# Mutating a nanobody against an OmpH family outer membrane protein

The starting design was a 124-residue nanobody, modelled against a largely helical surface of an OmpH family outer membrane protein. Every structure and binding verdict here came from computation, and none from experiment.

Target sequence: MSTNLDYLNPNLLPLEDKVNAYLAAEKDLQRAQVEAVNLSSEQIQEAAAAQQFEQRSATGSFPQHAEEVQQKLQNLHEDITRLRQEIIQLLPVRDEWVKVNLGYGPSRVGAFQVAGSAGDYELRVIQ

Starting nanobody: QVQLVESGGGLVQAGGSLRLSCAASRRNPNIAVMAWFRQAPGKEREFVAKIIIRNGITTYGDSVKGRFTISRDNAEYLVYLQMDSLKPEDTAVYYCAALEIPFFVYSFEPTLYWGQGTQVTVSS

In silico complex, binder last:
Amino acid sequence: MSTNLDYLNPNLLPLEDKVNAYLAAEKDLQRAQVEAVNLSSEQIQEAAAAQQFEQRSATGSFPQHAEEVQQKLQNLHEDITRLRQEIIQLLPVRDEWVKVNLGYGPSRVGAFQVAGSAGDYELRVIQ
Amino acid sequence: QVQLVESGGGLVQAGGSLRLSCAASRRNPNIAVMAWFRQAPGKEREFVAKIIIRNGITTYGDSVKGRFTISRDNAEYLVYLQMDSLKPEDTAVYYCAALEIPFFVYSFEPTLYWGQGTQVTVSS
């Protein structure tokens, strides 16, 4: 009974919105990383003829769409970091699970203290 | 700083088989692609085969398709090139390459490492 009241608490609507946005950004990050691998893999074959690759290469040595993927990765990382902190700030408790409605059954979110680091919290989400 | 060591090169008769190995000097989870290239005297370096470590997808150069097979072990740091139905035109120094892609907060920075090469000679 108390869990149903917590689930319907209107103060949790901003939390649920942020958690959904966070999960979407995490999926977008995974897709962008796959895109980066595929792009770099195709460029290996071009490098064979020109010997353009070195033991290390700077970001600016890639084609224009490589720069776009790098910008996308940076933007997603910044968004995820911001959303994680906002979720932690919105959580009503620490070291406990809060039930949320994410559309697919019982989901939980919580901020748990990082081992050996007082005052630092990590976000955990269960769908 | 990944060092790659090739092995398995040598002399073989046309129609024969050879298996090359490439080992990284240390485990590196950011290695996303392993590849083989070759260079015959007086020619440009030619792409032979690559494998994307995460999903095992392979790609081959046209001149070796159907005859060569790239594979990896489960440890992600050892890659093989099985070469069957060898022809004199396959004579070259074979190089292993590894593409490292660490994902940083602000970017990803691909780095390509090369081995020193191993000689393969196919006699008629």
């Amino acid at each position: 009974m108390s869990t149903n009241l917590d689930y319907l608490n209107p103060n949790l609507l901003p939390l649920e919105d942020k958690v959904n946005a966070y999960l979407a950004a995490e999926k977008d990050l995974q897709r962008a990383q796959v895109e980066a691998v595929n792009l770099s893999s195709e460029q290996i074959q071009e490098a064979a003829a020109a010997q353009q690759f070195e033991q290390r290469s700077a970001t600016g040595s890639f084609p224009q769409h490589a720069e776009e993927v790098q910008q996308k990765l940076q933007n997603l990382h910044e968004d995820i970091t911001r959303l994680r902190q906002e979720i932690i700030q919105l959580l009503p408790v620490r070291d406990e699970w809060v039930k949320v409605n994410l559309g697919y059954g019982p989901s939980r979110v919580g901020a748990f203290q990082v081992a050996g680091s007082a005052g630092d919290y990590e976000l955990r989400v269960i769908q | 700083q990944v060092q790659l060591v090739e092995s398995g090169g040598g002399l073989v008769q046309a129609g024969g088989s050879l298996r090359l190995s490439c080992a990284a000097s240390r485990r590196n989870p950011n290695i996303a692609v392993m590849a083989w290239f070759r260079q015959a005297p007086g020619k440009e370096r030619e792409f032979v085969a690559k494998i994307i470590i995460r999903n095992g997808i392979t790609t081959y150069g046209d001149s070796v398709k159907g005859r060569f097979t790239i594979s990896r072990d489960n440890a992600e740091y050892l890659v093989y090139l099985q070469m069957d139905s060898l022809k004199p035109e396959d004579t070259a120094v074979y190089y292993c390459a590894a593409l490292e892609i660490p994902f940083f907060v602000y970017s990803f920075e691909p780095t390509l490492y090369w081995g020193q090469g191993t000689q393969v000679t196919v006699s008629s």

Residues are numbered sequentially along each chain, without an antibody numbering scheme.

The nanobody's CDR3 loop made much of the interface. Its Leu99 lay against target Ser40 and Ile44, Ile101 against Val37, and Phe103 against Gln33, Ala36 and Leu73. Further along, Val105 met target His77, Tyr106 met Gln74, and Phe108 rested on Ala36, Gln70 and Leu73. Lys50 in CDR2 supplied polar contacts, while framework Phe37 and Phe47 covered target Ile44, Ala48 and Gln45.

All mutations were in the nanobody. Each candidate was compared with its parent, the best design up to that point.

## Candidate 1

Mutating valine 33 to tyrosine, phenylalanine 108 to glutamine and tyrosine 113 to methionine made binding much less likely, by the model. No reliable complex emerged. Val33 had only grazed the target and Tyr113 had no steady contact, so losing the well-packed Phe108 ring was the likeliest cause.

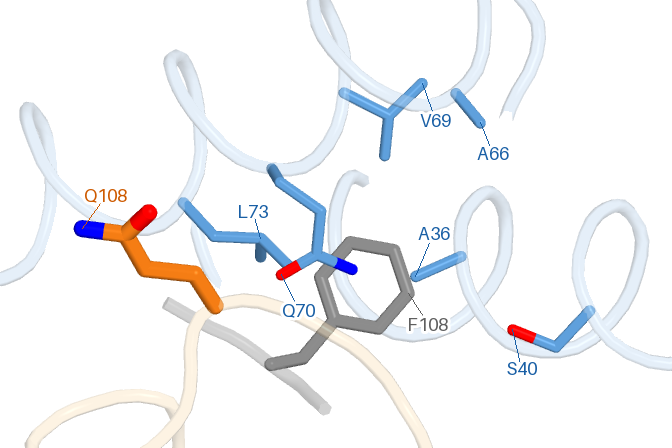
Phenylalanine 108 to glutamine near Ala36, Gln70 and Leu73, with the old side chain gray, the new one orange and target residues blue. Throughout, dashed lines are the polar contacts of just the one model drawn; the description keeps to bonds found in a majority of the models.

## Candidate 2

With phenylalanine 103 to methionine, phenylalanine 108 to glutamine and proline 110 to serine, predicted binding became far less likely. The model could not settle on a placement. Both rings had covered target Ala36 and Leu73, and flexible replacements probably covered that nonpolar patch poorly.

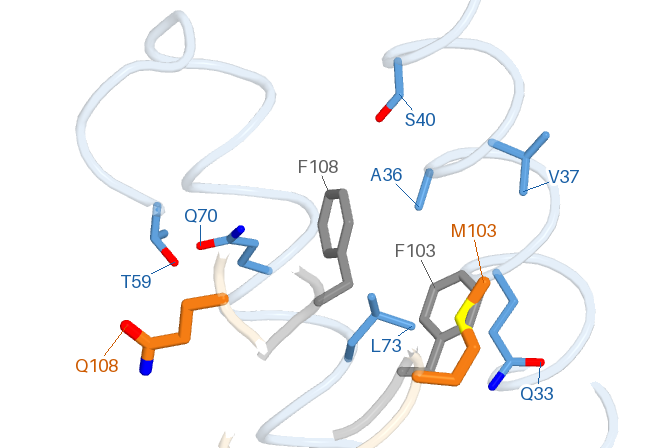
Phenylalanine 108 to glutamine and phenylalanine 103 to methionine, overlaid on the parent's pose near target Gln33, Ala36, Gln70 and Leu73.

## Candidate 3

Valine 33 to aspartate, serine 107 to arginine and leucine 112 to threonine lowered the modelled likelihood of binding. The pose became uncertain, although none of these residues had made more than a glancing contact. A charge beside target Ile44 may have been unfavorable, but the contacts gave no clear explanation.

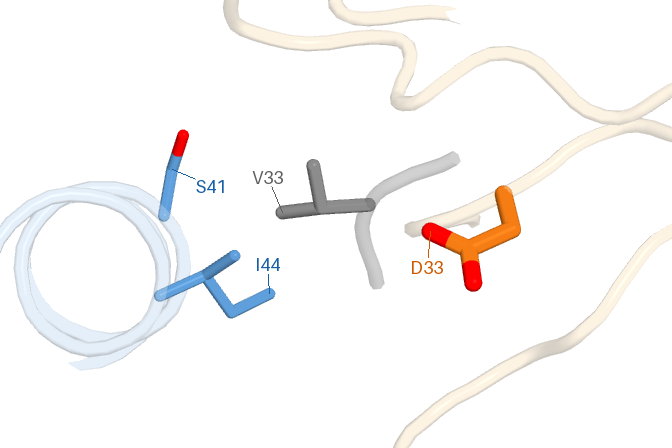
Valine 33 to aspartate beside target Ser41 and Ile44.

## Candidate 4

Isoleucine 101 to valine, alone, left the nanobody less likely to bind in the model. Ile101 had leaned on target Val37, and the variant had no dependable pose. Removing a methylene group may have loosened that contact in this parent.

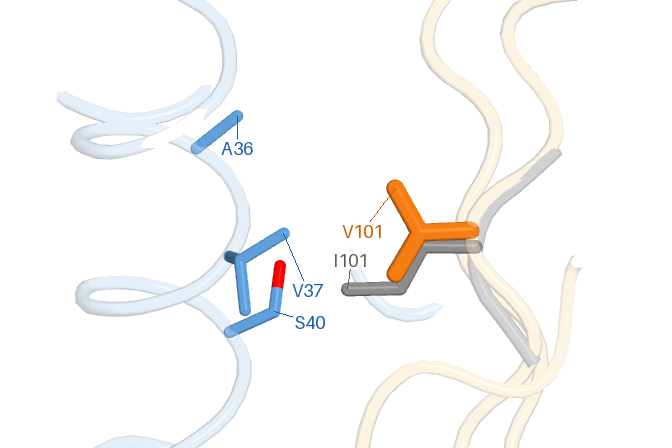
Isoleucine 101 to valine near target Ala36, Val37 and Ser40.

## Candidate 5

The model judged lysine 50 to tyrosine, proline 110 to tryptophan and threonine 111 to asparagine much less likely to bind. Its placement was unreliable. Lys50 had hydrogen-bonded to target Ser41 and Gln45 and formed a salt bridge with Glu42. Tyrosine lacks that charge, though the bulky Trp110 could also have been responsible.

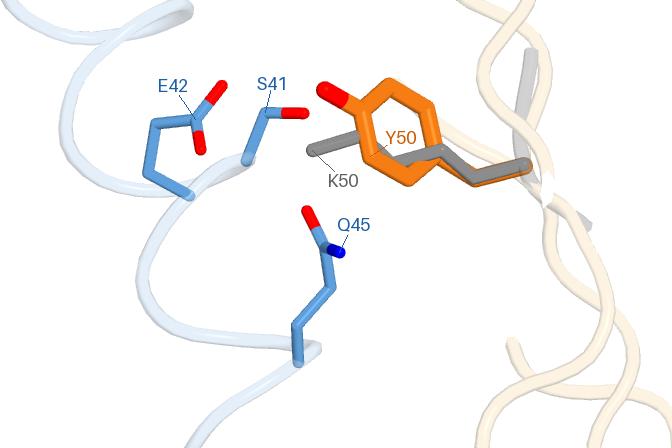
Lysine 50 to tyrosine, overlaid on the parent's pose by target Ser41, Glu42 and Gln45.

## Candidate 6

Arginine 54 to proline, tyrosine 106 to phenylalanine and threonine 111 to leucine sharply reduced the predicted chance of binding. Arg54 had touched target Val34 and Tyr106 had touched Gln74. Proline may have distorted CDR2, but without a credible complex the effects could not be separated.

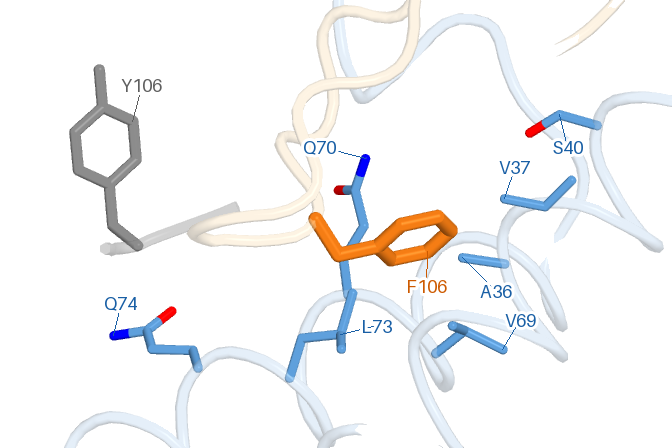
Tyrosine 106 to phenylalanine, overlaid on the parent's pose near target Gln70, Leu73 and Gln74.

## Candidate 7

Proline 110 to tryptophan by itself made modelled binding far less likely. No trustworthy pose remained. Since Pro110 had only brushed target Ser40, the large indole probably crowded the interface, or the loop needed proline's rigidity. This mutation could have accounted for candidate 5's result without the other two.

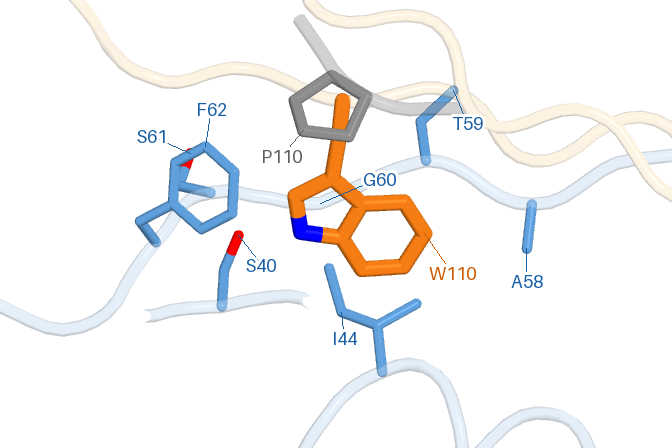
Proline 110 to tryptophan near target Ser40, Ile44 and Phe62.

## Candidate 8

After lysine 50 to leucine, phenylalanine 103 to serine and tyrosine 113 to methionine, the nanobody was much less likely to bind, by the model. It found no clear position. Leucine could not reproduce the polar bonds of Lys50, and serine was presumably too small to cover target Ala36 and Leu73.

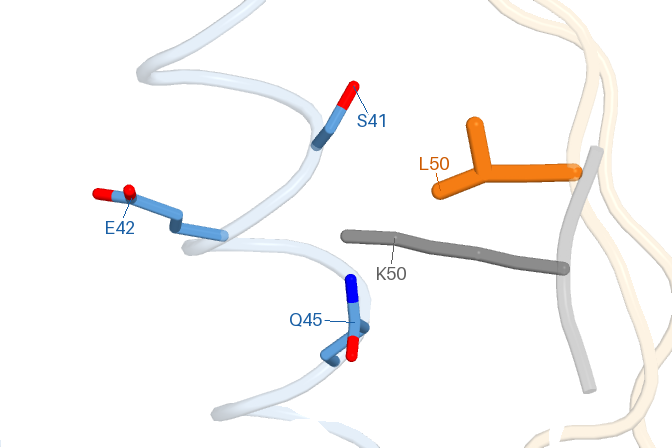
Lysine 50 to leucine facing target Ser41, Glu42 and Gln45.

## Candidate 9

Isoleucine 52 to valine, tyrosine 106 to leucine and phenylalanine 108 to isoleucine gave a far lower predicted likelihood of binding. The complex was poorly defined. Ile52 had been peripheral, whereas both rings had rested on the target's Gln70 to Gln74 stretch. Isoleucine kept position 108 hydrophobic, hinting that shape mattered too.

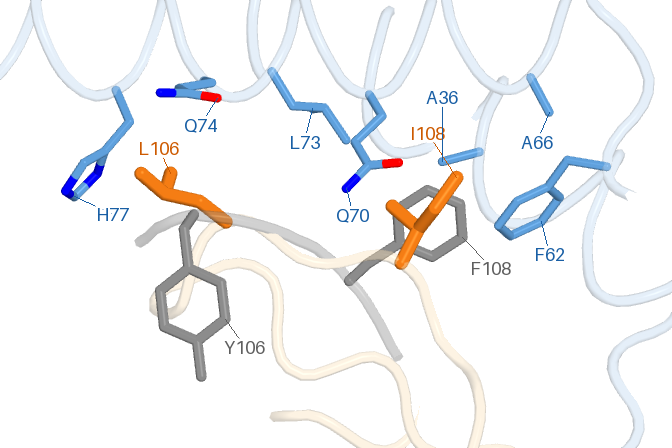
Phenylalanine 108 to isoleucine and tyrosine 106 to leucine near target Ala36, Gln70, Leu73 and Gln74.

## Candidate 10

Combining isoleucine 52 to leucine, isoleucine 101 to leucine and valine 105 to proline made binding much less likely in the model. Ile101 had met target Val37 and Val105 had met His77, but the variant could not be placed convincingly. All three replacements were nonpolar, so altered branching or loop shape was a plausible cause.

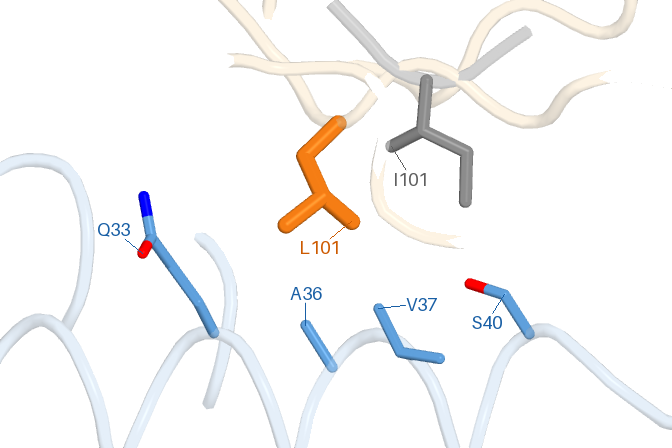
Isoleucine 101 to leucine near target Gln33, Ala36, Val37 and Ser40.

## Candidate 11

Valine 33 to glycine, lysine 50 to arginine and phenylalanine 108 to methionine were together predicted far less likely to bind. The docking was uncertain. Arginine preserved the charge facing target Glu42 but changed the hydrogen-bond geometry, and the Phe108 ring was again missing. Either could have mattered.

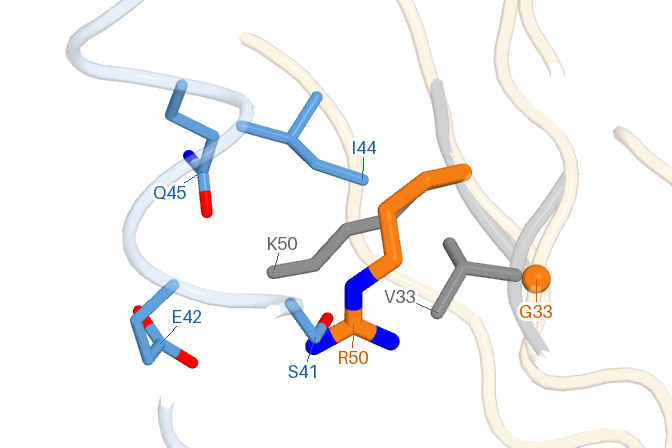
Lysine 50 to arginine and valine 33 to glycine, overlaid on the parent's pose near target Ser41, Glu42, Ile44 and Gln45.

## Candidate 12

Changing only phenylalanine 108 to asparagine left modelled binding much less likely. No firm pose survived. Phe108 had bonded to target Gln70 through its backbone, which asparagine could also do in principle. The loss therefore pointed to the ring's packing against Ala36, Gln70 and Leu73.

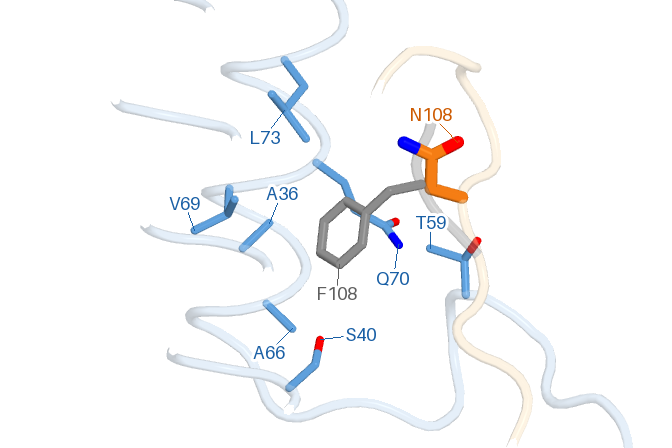
Phenylalanine 108 to asparagine, overlaid on the parent's pose near target Ala36, Gln70 and Leu73.

## Candidate 13

Glycine 56 to aspartate, valine 105 to proline and tyrosine 106 to glycine made the nanobody more likely to bind, by the model. This became the parent. Pro105 kept the contact with target His77, Gly106 replaced ring packing on Gln74 with a backbone hydrogen bond, and Asp56 made no steady contact.

The pose shifted. Nanobody Ile52, Phe108 and Leu112 gained target Ser41, Ala66 and Ala48 respectively, while Phe37 and Leu99 left Ile44 and Lys50 lost its bond to Gln45. Proline followed by glycine suits a tight turn, which may have brought the backbone closer. Pro105 had also appeared in candidate 10, so it was no guarantee of improvement.

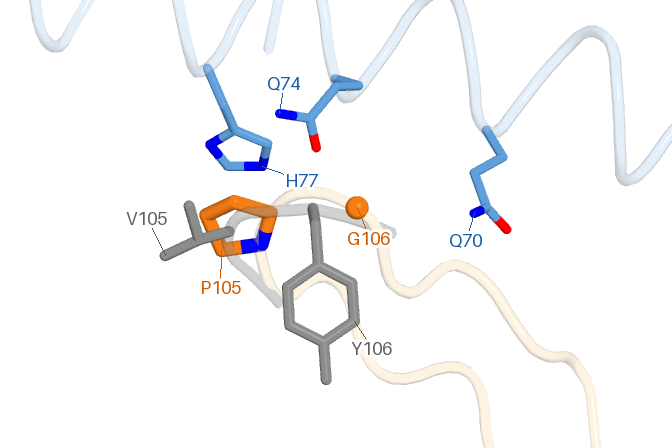
Tyrosine 106 to glycine and valine 105 to proline beside target Gln70, Gln74 and His77.

## Candidate 14

With leucine 99 to lysine, phenylalanine 103 to tyrosine and threonine 111 to isoleucine, the predicted chance of binding fell steeply. The placement became doubtful. Leu99 had touched target Ser40, Thr111 had touched Thr59, and Phe103 had covered Gln33, Ala36, Val37 and Leu73. Burying the new charge or hydroxyl may have been costly.

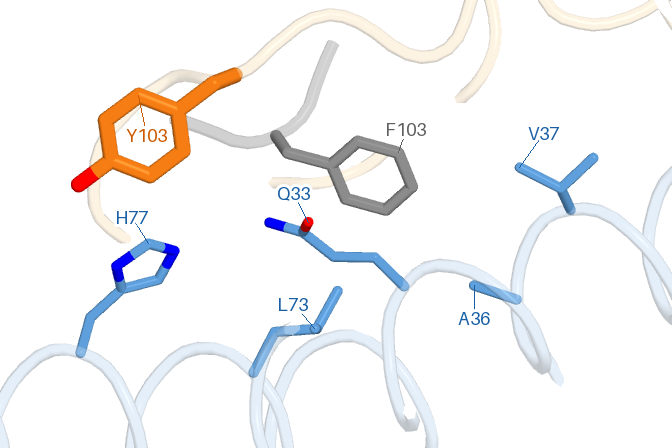
Phenylalanine 103 to tyrosine, overlaid on the parent's pose near target Gln33, Ala36, Val37 and Leu73.

## Candidate 15

Arginine 54 to serine, isoleucine 101 to valine and proline 102 to lysine raised the modelled likelihood of binding. All three were carried forward. Ser54 gave up the contact with target Val34, Val101 still met Val37, and position 102 remained without a steady partner.

In another shift of pose, nanobody Phe37 and Leu99 regained target Ile44 and Thr111 reached Gln55, while the recently gained contacts with Ser41, Ala66 and Ala48 disappeared. Val101 had been unfavorable in candidate 4, so its effect apparently depended on the surrounding sequence.

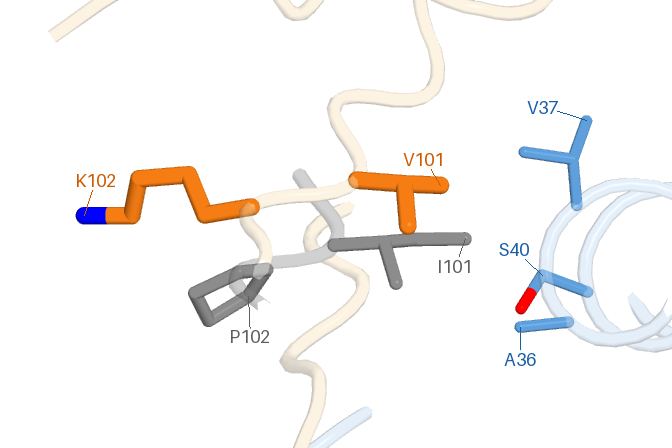
Isoleucine 101 to valine and proline 102 to lysine, with target Ala36, Val37 and Ser40.

## Candidate 16

The lone mutation of phenylalanine 108 to glutamate made binding far less likely, by the model. The variant had no convincing pose. The ring had sat among target Ala36, Val69, Gln70 and Leu73, a mostly nonpolar setting where a carboxylate would probably lose water without finding a compensating charge.

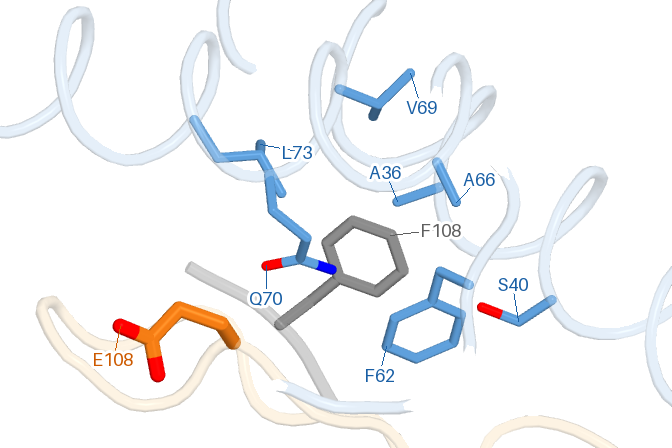
Phenylalanine 108 to glutamate among target Ala36, Val69, Gln70 and Leu73.

## Candidate 17

Leucine 99 to isoleucine, glycine 106 to tyrosine and proline 110 to arginine produced a design the model rated less likely to bind. Ile99 kept target Ser40 and Ile44. Tyr106 lay against Gln74 and Glu78 but lacked the backbone hydrogen bond. Arg110 traded Phe62 for contact with Ser40 and a hydrogen bond to Gln43.

Elsewhere, nanobody Leu112 gained target Ala47, but Val101 and Phe103 both left Val37 and Thr111 left Gln55. The larger side chains may have nudged the loop out of place.

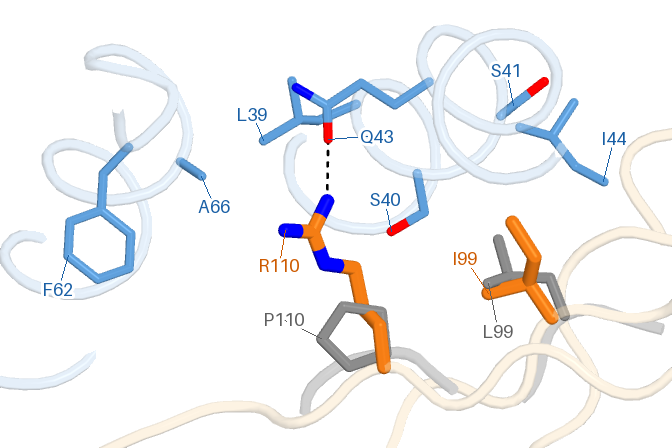
Proline 110 to arginine and leucine 99 to isoleucine near target Ser40, Gln43, Ile44 and Phe62.

## Candidate 18

With phenylalanine 104 to proline alone, the nanobody was more likely to bind in the model. The mutation was kept. Neither residue steadily touched the target, though nanobody Lys50 gained packing on Gln45 and Thr111 lost Gln55. The contacts did not explain the gain, but proline may have stiffened the turn next to Pro105 and Gly106.

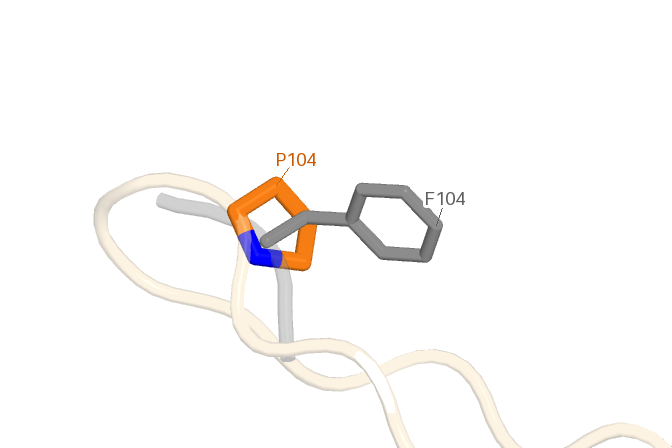
Phenylalanine 104 to proline, with no target residue near enough to draw.

## The final design and what the target wants

Candidate 18 was the best overall, carrying the mutations of candidates 13, 15 and 18. By the model, it was far more likely to bind than the starting design, although confidence in its interface was only moderate.

Final nanobody: QVQLVESGGGLVQAGGSLRLSCAASRRNPNIAVMAWFRQAPGKEREFVAKIIISNDITTYGDSVKGRFTISRDNAEYLVYLQMDSLKPEDTAVYYCAALEVKFPPGSFEPTLYWGQGTQVTVSS

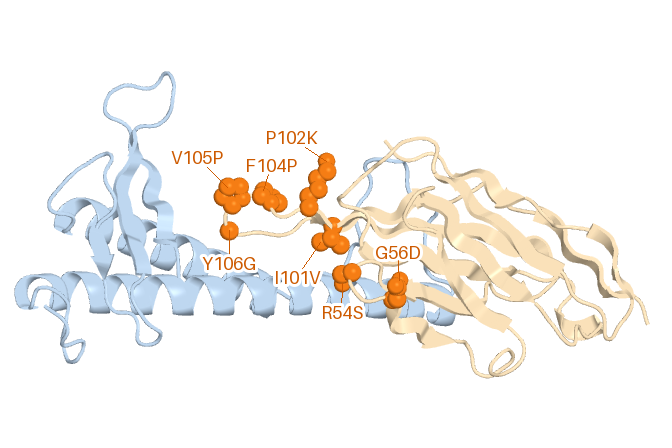
The final complex, with the target pale blue, the nanobody pale orange and side chains that differ from the start as orange spheres.

The predictions favored nonpolar side chains against the target's helices. The clearest case was nanobody Phe108, on target Ala36, Val69, Gln70 and Leu73, where every candidate replacing it fared worse. Phe103 on target Gln33, Ala36 and Val37 also looked worth keeping, as did Lys50, hydrogen-bonded to Ser41 and Gln45, though neither was mutated alone. Nanobody Ala32 and Val101 covered target Val37, while Phe37, Leu99 and Leu112 gathered around Ile44.

The model also favored a compact CDR3 turn of Pro104, Pro105 and Gly106, with Pro105 against target His77 and the Gly106 backbone bonded to Gln74. Beyond it, Ser107 hydrogen-bonded to target Gln70 and Pro110 rested on Phe62. The predictions argued against polar or charged residues at nanobody position 108, against bulk at 110, and, less directly, against restoring a large side chain at 106.